The target is the addiction module toxin RelE from unclassified Acidobacteriota, possibly just one domain of it.

Target sequence: MTYNVIVRPEAEREIQEAFDWYEEQSEGLGLDFLRAADACLSVVQRNPSAFQSVHKQVRRALLRRFPYMLFYLVKEDTIIVLACFHVKRSPADWQRRV

Starting nanobody, numbered sequentially along the chain: QVQLVESGGGVVQPGRSLRLSCAASGSGFVINEMGWYRQAPGKQRELVASIRYANGRTNYADSVKGRFTISRDNSKNTMYLQMNSLKPEDTAVYYCYALVLPLLNLRNGEEYEYWGQGTQVTVSS

This is the structural model for those sequences.
């Protein structure tokens, strides 16, 4: 069974912002960031319950190589990505999205 | 799916200005670049202006430098082309394009190219 993935608009914007920032630092680094995010989502799709629950039913998955985390919910056959935060950003900012 | 919607085209007299807008909608992607091509009757489609999202670097065709300005509104995924001092030679269908990267199944890092339907700009007396 393959889970569907929906990325909320707020999370897409955060991913776009991170992509832009890394690409501005060095050409190609934004693509490396996206590869890390894609790999993280692939792991989540294979086992959505593998990562730590951190608030209600929201789970947190850390990207490899980059100090960013994906926050997601699992509802039925769908993974809903709520946020993509730098590790130092306050959790309160995404908790209002639940 | 990415959808691009242009607006702002029309008929104007030489020397006047127009502002084109292109709104990108859809989900599951990041934008690397957006820009404008134009095609006049009987001519090949040509690049007018582009903007790279990461650093805001712009590129312009020589024929529009100093007259046209491309810009973006990051919070709304909207790109603009301010066209000043319009000439009859600027008459064309203007097409918005975007180069995007998917958020899912990003295997080879290949960019995907999307195009709008075009908006007519006519500069005549």
């Amino acid at each position: 069974m393959t889970y569907n993935v929906i990325v909320r608009p707020e999370a897409e914007r955060e991913i776009q912002e991170a992509f832009d920032w890394y690409e501005e630092q060095s050409e190609g680094l934004g693509l490396d960031f996206l590869r890390a995010a894609d790999a993280c989502l692939s792991v989540v799709q294979r086992n959505p319950s593998a990562f730590q629950s951190v608030h209600k039913q929201v789970r947190r998955a850390l990207l490899r190589r980059f100090p960013y985390m994906l926050f997601y919910l699992v509802k039925e056959d769908t993974i809903i990505v709520l946020a993509c935060f730098h590790v130092k950003r306050s959790p309160a900012d995404w908790q209002r999205r639940v | 799916q990415v959808q691009l919607v242009e607006s702002g085209g029309g008929v104007v007299q030489p020397g006047r200005s127009l502002r084109l807008s292109c709104a990108a909608s859809g989900s599951g992607f990041v934008i690397n670049e957006m820009g404008w091509y134009r095609q006049a009757p009987g001519k090949q489609r040509e690049l007018v202006a582009s903007i790279r999202y990461a650093n805001g670097r712009t590129n312009y065709a020589d024929s529009v430098k100093g007259r046209f300005t491309i810009s973006r509104d990051n919070s709304k995924n909207t790109m603009y082309l301010q066209m000043n001092s319009l000439k009859p030679e600027d008459t064309a269908v203007y097409y918005c394009y975007a180069l995007v990267l998917p958020l899912l199944n990003l295997r080879n890092g290949e960019e995907y190219e999307y195009w709008g339907q075009g908006t007519q700009v006519t500069v005549s007396s």

All structures and outcomes here were computed, and none has been tested by experiment.

## Variant 1: L106Y+N108D

The CDR3 substitutions L106Y+N108D weakened predicted binding relative to the starting design, which remained the template. The binder's Leu106 had lain against the target's helical residues Leu31, Leu34, Arg35 and Asp38, with a backbone hydrogen bond to Asp38. Tyr106 kept only Arg35, and binder Leu103 lost target Val7. Asp108 formed a salt bridge with Arg35, but this apparently could not offset the lost packing.

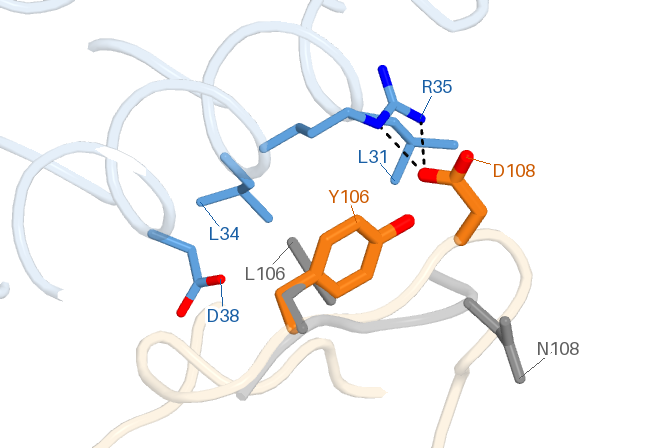
L106Y+N108D near target Leu31, Leu34, Arg35 and Asp38, with old side chains gray, new ones orange and target residues blue. Throughout, dashed lines are the polar contacts of just the one model drawn; the description keeps to bonds found in a majority of the models.

## Variant 2: G28H+Y53W

With G28H in CDR1 and Y53W in CDR2, predicted binding was stronger, and this variant became the template. Gly28 had offered only a backbone hydrogen bond to target Glu12. His28 kept it, packed against Ile6 and Val7 on a target strand, and hydrogen-bonded to the Val7 backbone. Trp53, like the tyrosine before it, only grazed target Gln16 and Asp20, while binder Leu103 lost Val7. The new strand contacts are the likeliest explanation, although neither substitution was tested alone.

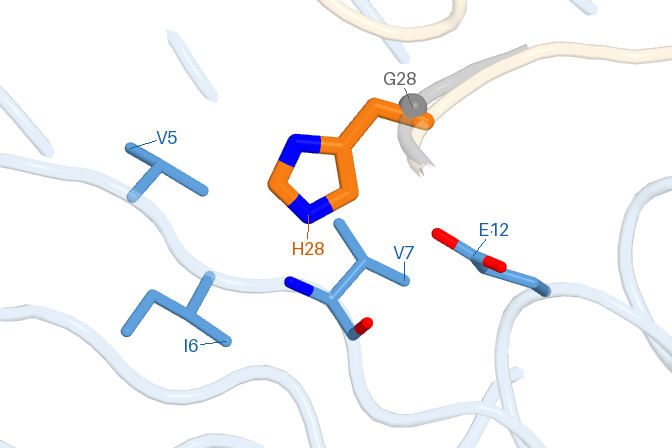
G28H beside target Val5, Ile6, Val7 and Glu12.

## Variant 3: H28R

H28R alone gave weaker predicted binding and was dropped. Arginine retained target Val7 and Glu12, but left Ile6 and moved the hydrogen bond from the backbone of Val7 to that of Val5. Elsewhere, binder Leu104 gained target Leu41 and Leu103 lost Glu12. In this setting, the compact histidine ring may have fitted the strand better than a long, flexible chain.

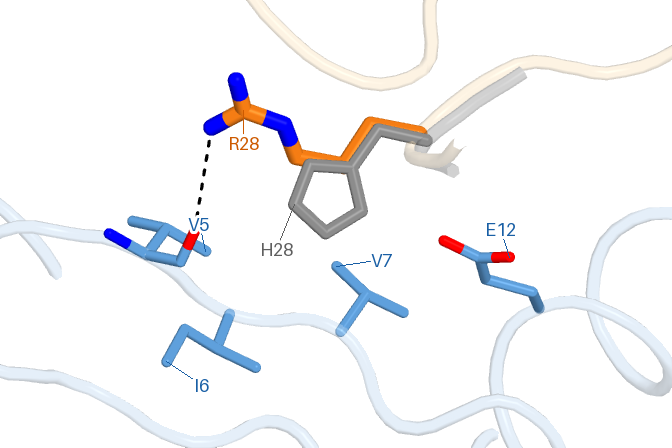
H28R beside target Val5, Ile6, Val7 and Glu12.

## Variant 4: E111P

Predicted binding was essentially unchanged by E111P in CDR3, so the template stayed. Neither glutamate nor proline touched the target consistently. Binder Asn108 gained a backbone hydrogen bond to target Arg35, without evident benefit.

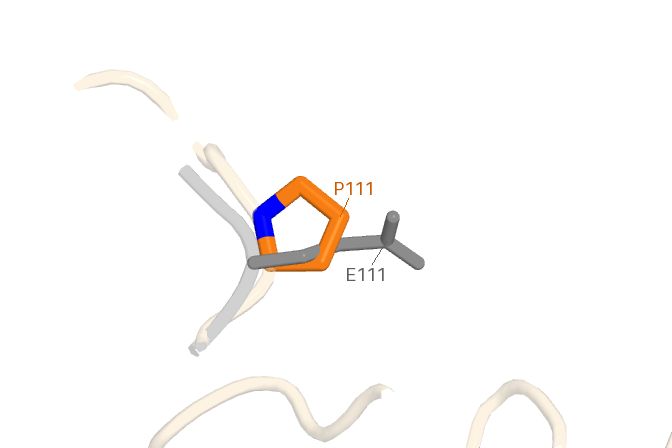
E111P, with no target residue near enough to be drawn.

## Variant 5: S27Y

S27Y in CDR1 made little difference to predicted binding and was not kept. Serine and tyrosine both merely brushed target Glu12. A larger side chain helps only if it finds a surface to cover, and this ring apparently found none.

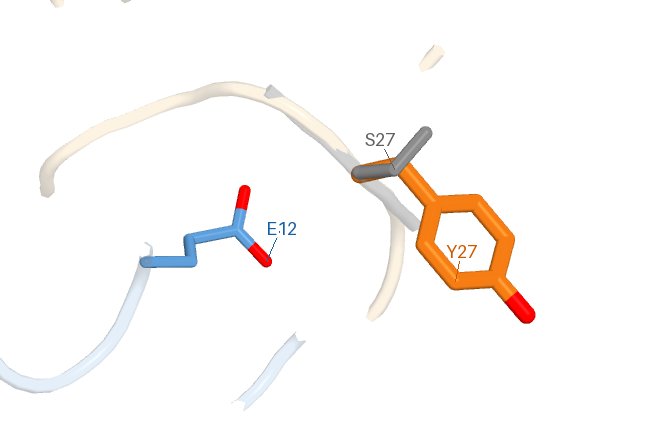
S27Y near target Glu12.

## Variant 6: H28M+L101P+N108G

The combination H28M+L101P+N108G made predicted binding much weaker and was discarded. Met28 kept target Val7 and Glu12 but lost Ile6, and its side chain could not replace histidine's hydrogen bond to the strand. In CDR3, Pro101 still met target Phe19, Leu31 and Leu34, and position 108 remained marginal. Binder Leu106 lost its packing with Leu31 and Asp38, though Leu104 gained Leu41. Proline restricts the backbone and glycine loosens it, so a reshaped loop may have added to the loss at the strand.

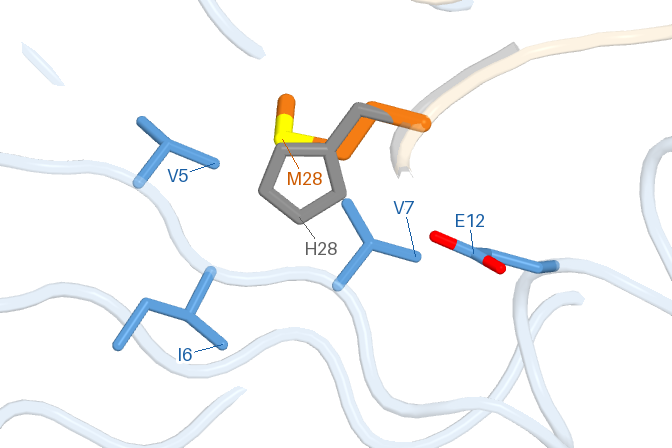
H28M beside target Val5, Ile6, Val7 and Glu12.

## Variant 7: L101I

L101I left predicted binding about level, and leucine was retained. Isoleucine covered the same hydrophobic target patch of Phe19, Leu31 and Leu34, suggesting that either branched shape fits there. Binder Asn55 picked up target Glu24, while Leu106 let go of Leu31.

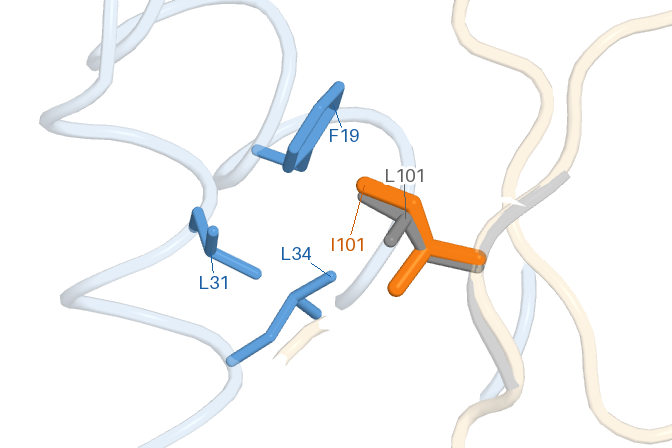
L101I against target Phe19, Leu31 and Leu34.

## Variant 8: V30D+N105D+G109H

Predicted binding was far weaker with V30D+N105D+G109H, which was rejected. No reliable bound arrangement emerged, so only the old contacts offer clues. Val30 in CDR1 had nestled among target Ile15, Gln16, Phe19 and Leu34, a largely nonpolar site where burying a charge would be costly. Asn105 had made a backbone hydrogen bond to target Asp38, which an aspartate might repel. Gly109 had been peripheral.

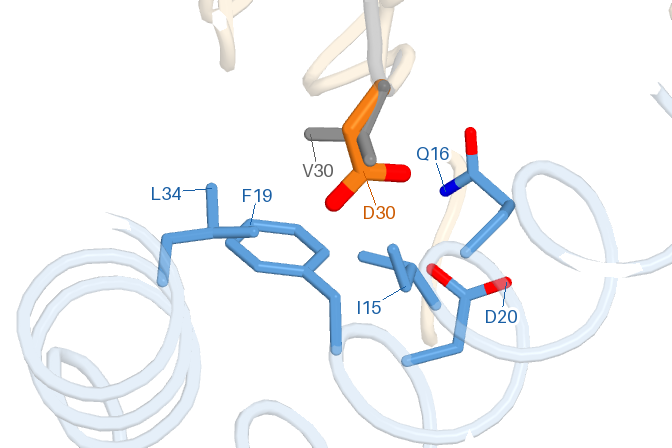
V30D laid onto the earlier design's pose, near target Ile15, Gln16, Phe19 and Leu34.

## Variant 9: L103Y

After L103Y in CDR3, predicted binding stayed about the same, as did the template. Leucine had contacted target Glu12 and Ile15; tyrosine contacted Val7 and Ile15. Binder Leu104 gained Leu41, but His28 lost Ile6 and switched its hydrogen bond from the Val7 backbone to Val5. The ring seems to have redistributed contacts without a net gain.

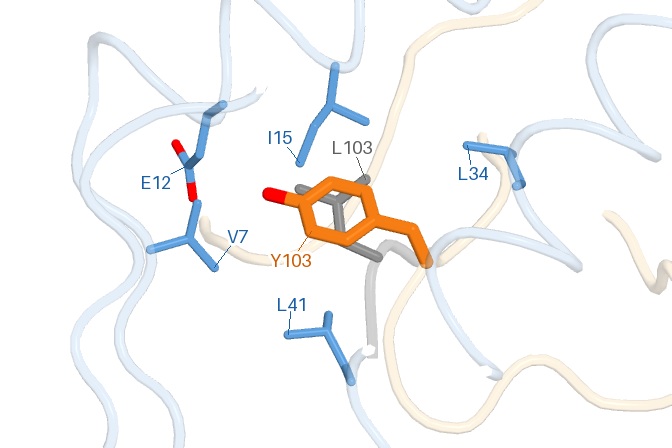
L103Y among target Val7, Glu12, Ile15, Leu34 and Leu41.

## Variant 10: I31N+W53Y+A54K

I31N+W53Y+A54K weakened predicted binding sharply and was set aside. Asn31 preserved the hydrogen bond to target Gln16, which uses the binder's backbone, and the restored Tyr53 packed against Asp20. Ala54 in CDR2 had sat snugly against the target's helical Asp20 and Glu23, whereas Lys54 only skimmed these and nearby glutamates. A positive charge looks attractive beside such an acidic surface, yet no salt bridge formed. Lost close packing may have mattered, though the other substitutions could also have contributed.

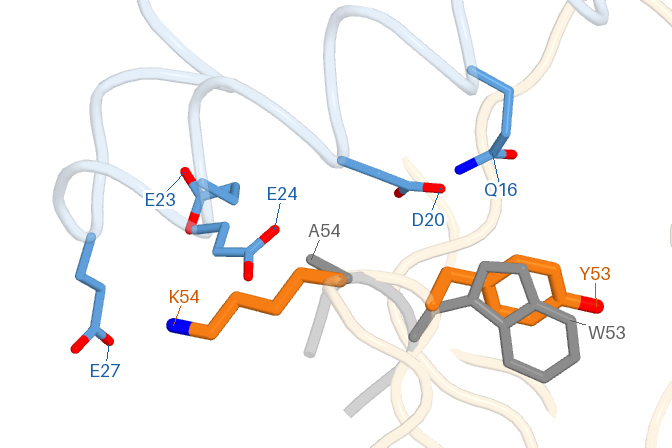
A54K and W53Y near target Gln16, Asp20, Glu23, Glu24 and Glu27.

## Variant 11: A54G+L101P+L106M

Much weaker predicted binding followed A54G+L101P+L106M, and the template was unchanged. Without alanine's methyl group, Gly54 lost its packing against target Asp20 and Glu23. Pro101 again kept leucine's partners. Met106 held only Asp38, giving up Leu31, Leu34 and Arg35. Packing thus thinned in both CDR2 and CDR3, a plausible cause that cannot be assigned to any one substitution.

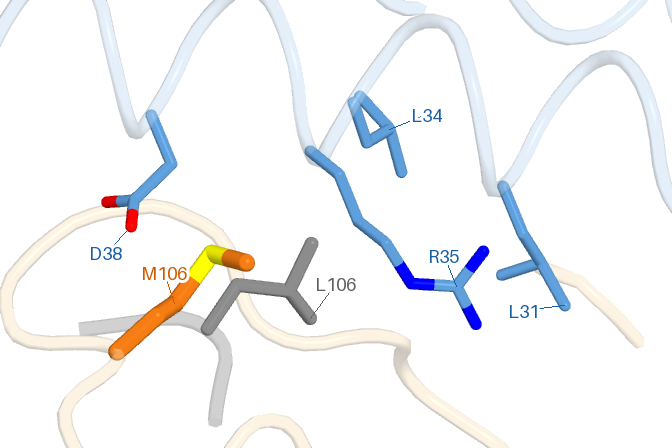
L106M near target Leu31, Leu34, Arg35 and Asp38.

## Variant 12: L103F

L103F had no clear effect on predicted binding and was not adopted. Phenylalanine kept target Glu12 and Ile15 and added Val7. As with tyrosine, binder Leu104 gained Leu41, while His28 lost Ile6 and shifted its hydrogen bond to Val5. Both aromatic rings therefore appeared to be tolerated, with gains offset at the strand.

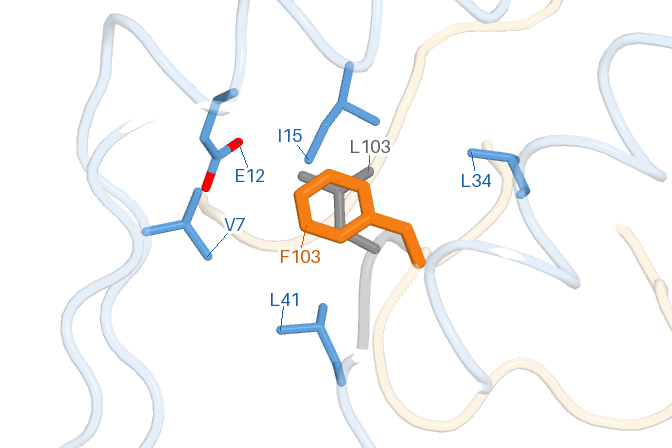
L103F among target Val7, Glu12, Ile15, Leu34 and Leu41.

## Variant 13: V30Y+W53F

For V30Y+W53F, predicted binding was far weaker, and the pair was abandoned. The complex could not be modelled with confidence. Trp53 had scarcely reached the target, so suspicion falls mainly on position 30, where tyrosine may be too bulky for valine's place among target Ile15, Gln16, Phe19 and Leu34.

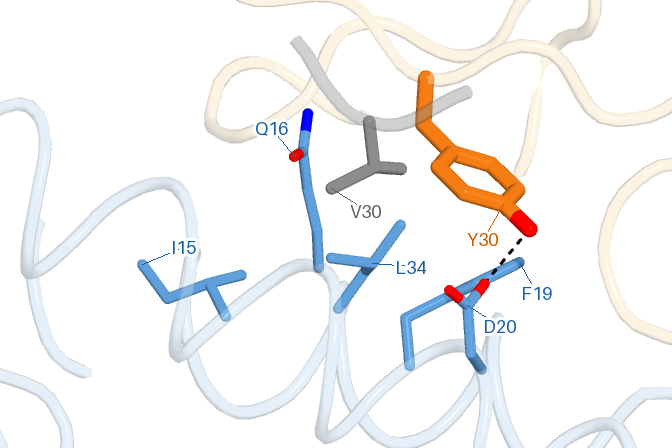
V30Y near target Ile15, Gln16, Phe19, Asp20 and Leu34.

## Variant 14: V30G+N32Q

V30G+N32Q gave much weaker predicted binding, with no dependable placement on the target, and was not kept. Both original CDR1 residues had rested against target Phe19. Glycine would leave valine's hydrophobic site empty, while the longer glutamine might crowd the ring. Valine's replacement by charged, large and tiny residues had each accompanied a large loss, though always alongside other substitutions.

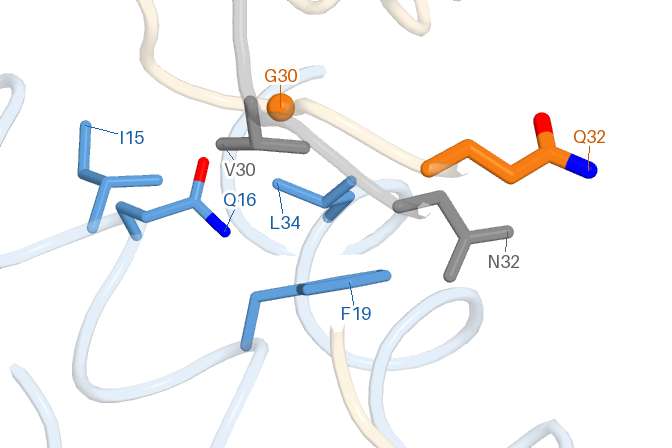
V30G+N32Q near target Ile15, Gln16, Phe19 and Leu34.

## Variant 15: A54Y+N105R

Predicted binding weakened greatly with A54Y+N105R, leaving the template in place. No convincing complex was obtained. Tyrosine may not have fitted where alanine approached target Asp20 and Glu23. Arg105 could in principle pair with target Asp38, but asparagine's contact there had been through its backbone, so a new side chain need not point toward that partner.

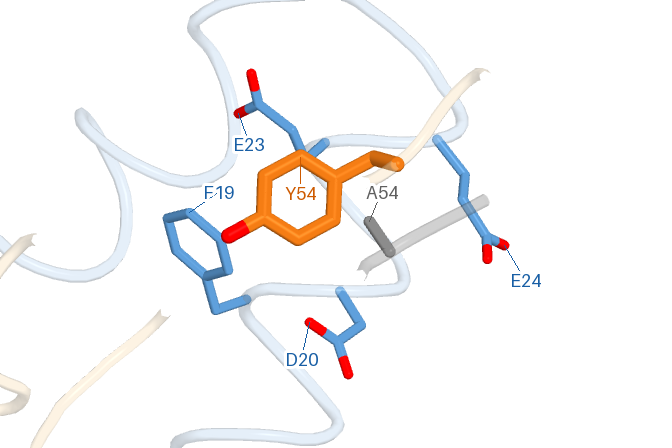
A54Y near target Phe19, Asp20, Glu23 and Glu24.

## Variant 16: N32T

The single CDR1 substitution N32T strengthened predicted binding and was carried into a new template. Both residues packed against target Phe19, so the contacts alone do not explain the gain. Threonine's methyl group may suit the aromatic ring better than a polar amide, or its branched shape may steady the loop.

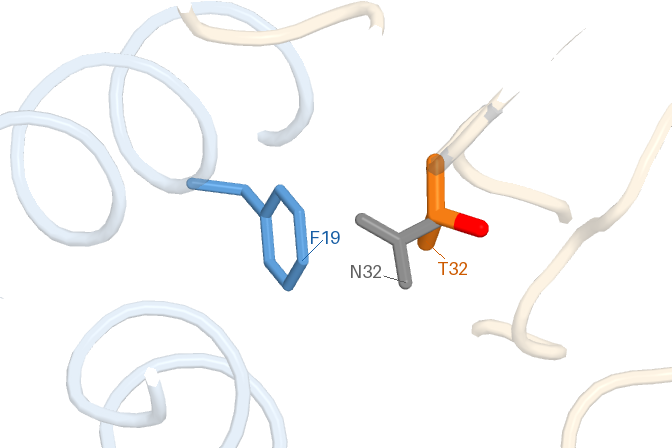
N32T beside target Phe19.

## Variant 17: H28R+R52K+P102I

H28R+R52K+P102I produced stronger predicted binding and became the template. Arg28 hydrogen-bonded to the target's Val5 backbone, packed against Val5 and Val7, and kept the backbone bond to Glu12, while giving up Ile6 and the bond to Val7. Positions 52 in CDR2 and 102 in CDR3 made no lasting target contact before or after. Elsewhere, binder Trp53 gained Gln16 and Leu103 gained Ala37 and Asp38; Val30 lost Gln16, and Leu101 and Leu106 lost Leu31.

Removing the proline may have let CDR3 settle differently, but no variant isolated that effect. H28R alone had weakened predicted binding in the earlier template, so its value may depend on the surrounding residues.

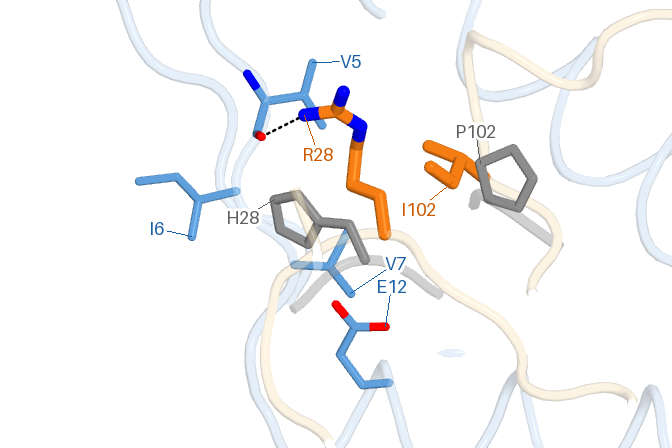
H28R and P102I, with target Val5, Ile6, Val7 and Glu12.

## Variant 18: I31M+L101F+L103F

With I31M+L101F+L103F, predicted binding was much weaker, and the template was retained. Met31 kept the backbone bond to target Gln16. Phe101 left Phe19, holding Leu34 and reaching Arg35 and Asp38, while Phe103 exchanged Leu34 for Leu41. Binder Arg28 lost its bond to Val5, Trp53 lost Gln16 and Leu106 lost Leu34, although Val30 regained Gln16 and Glu111 reached Leu31. Since L103F had been tolerated earlier, the ring at 101, or the two rings together, may have crowded the interface.

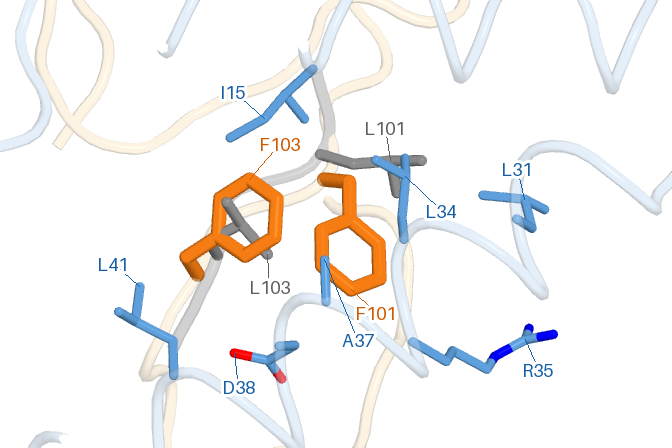
L103F and L101F near target Ile15, Leu34, Arg35, Ala37, Asp38 and Leu41.

## The final design

Variant 17 was the best overall, carrying G28R+N32T+R52K+Y53W+P102I relative to the start. Its predicted binding was far stronger than the starting design's, and its interface was modelled with confidence.

Final sequence: QVQLVESGGGVVQPGRSLRLSCAASGSRFVITEMGWYRQAPGKQRELVASIKWANGRTNYADSVKGRFTISRDNSKNTMYLQMNSLKPEDTAVYYCYALVLILLNLRNGEEYEYWGQGTQVTVSS

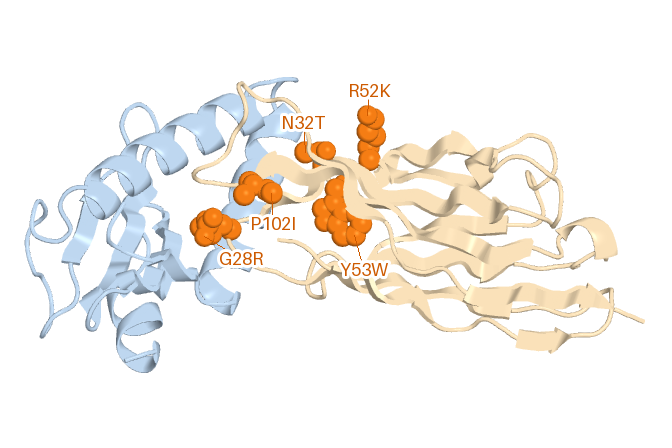
The final complex, with the target pale blue, the binder pale orange and side chains that differ from the start as orange spheres.

## What the target wants

The predictions favored modest, mostly aliphatic side chains on the target's hydrophobic helical surface. Binder Val30 and Leu101 covered Phe19 and Leu34, with isoleucine also acceptable at 101, and threonine beat asparagine at 32 beside Phe19. Leu103, Leu104 and Leu106 extended the packing across target Ile15, Ala37, Leu41 and their neighbors.

At the edges, the predictions favored a residue at binder position 28 able both to pack against the target strand and to hydrogen-bond to its backbone: histidine or, in the final context, arginine. Small Ala54 fitted against target Asp20 and Glu23, with Trp53 on Gln16. The binder's backbone at 28, 31 and 104 bonded to Glu12, Gln16 and Asp38, respectively.

The predictions argued against replacing binder Val30, Ala54, Asn105 or Leu106, and against proline or phenylalanine at 101, although all that evidence came from combined substitutions. Aromatic rings at 27 or 103 brought no advantage, and charges chosen only to complement the target's surface would be a poor bet if they cost close packing.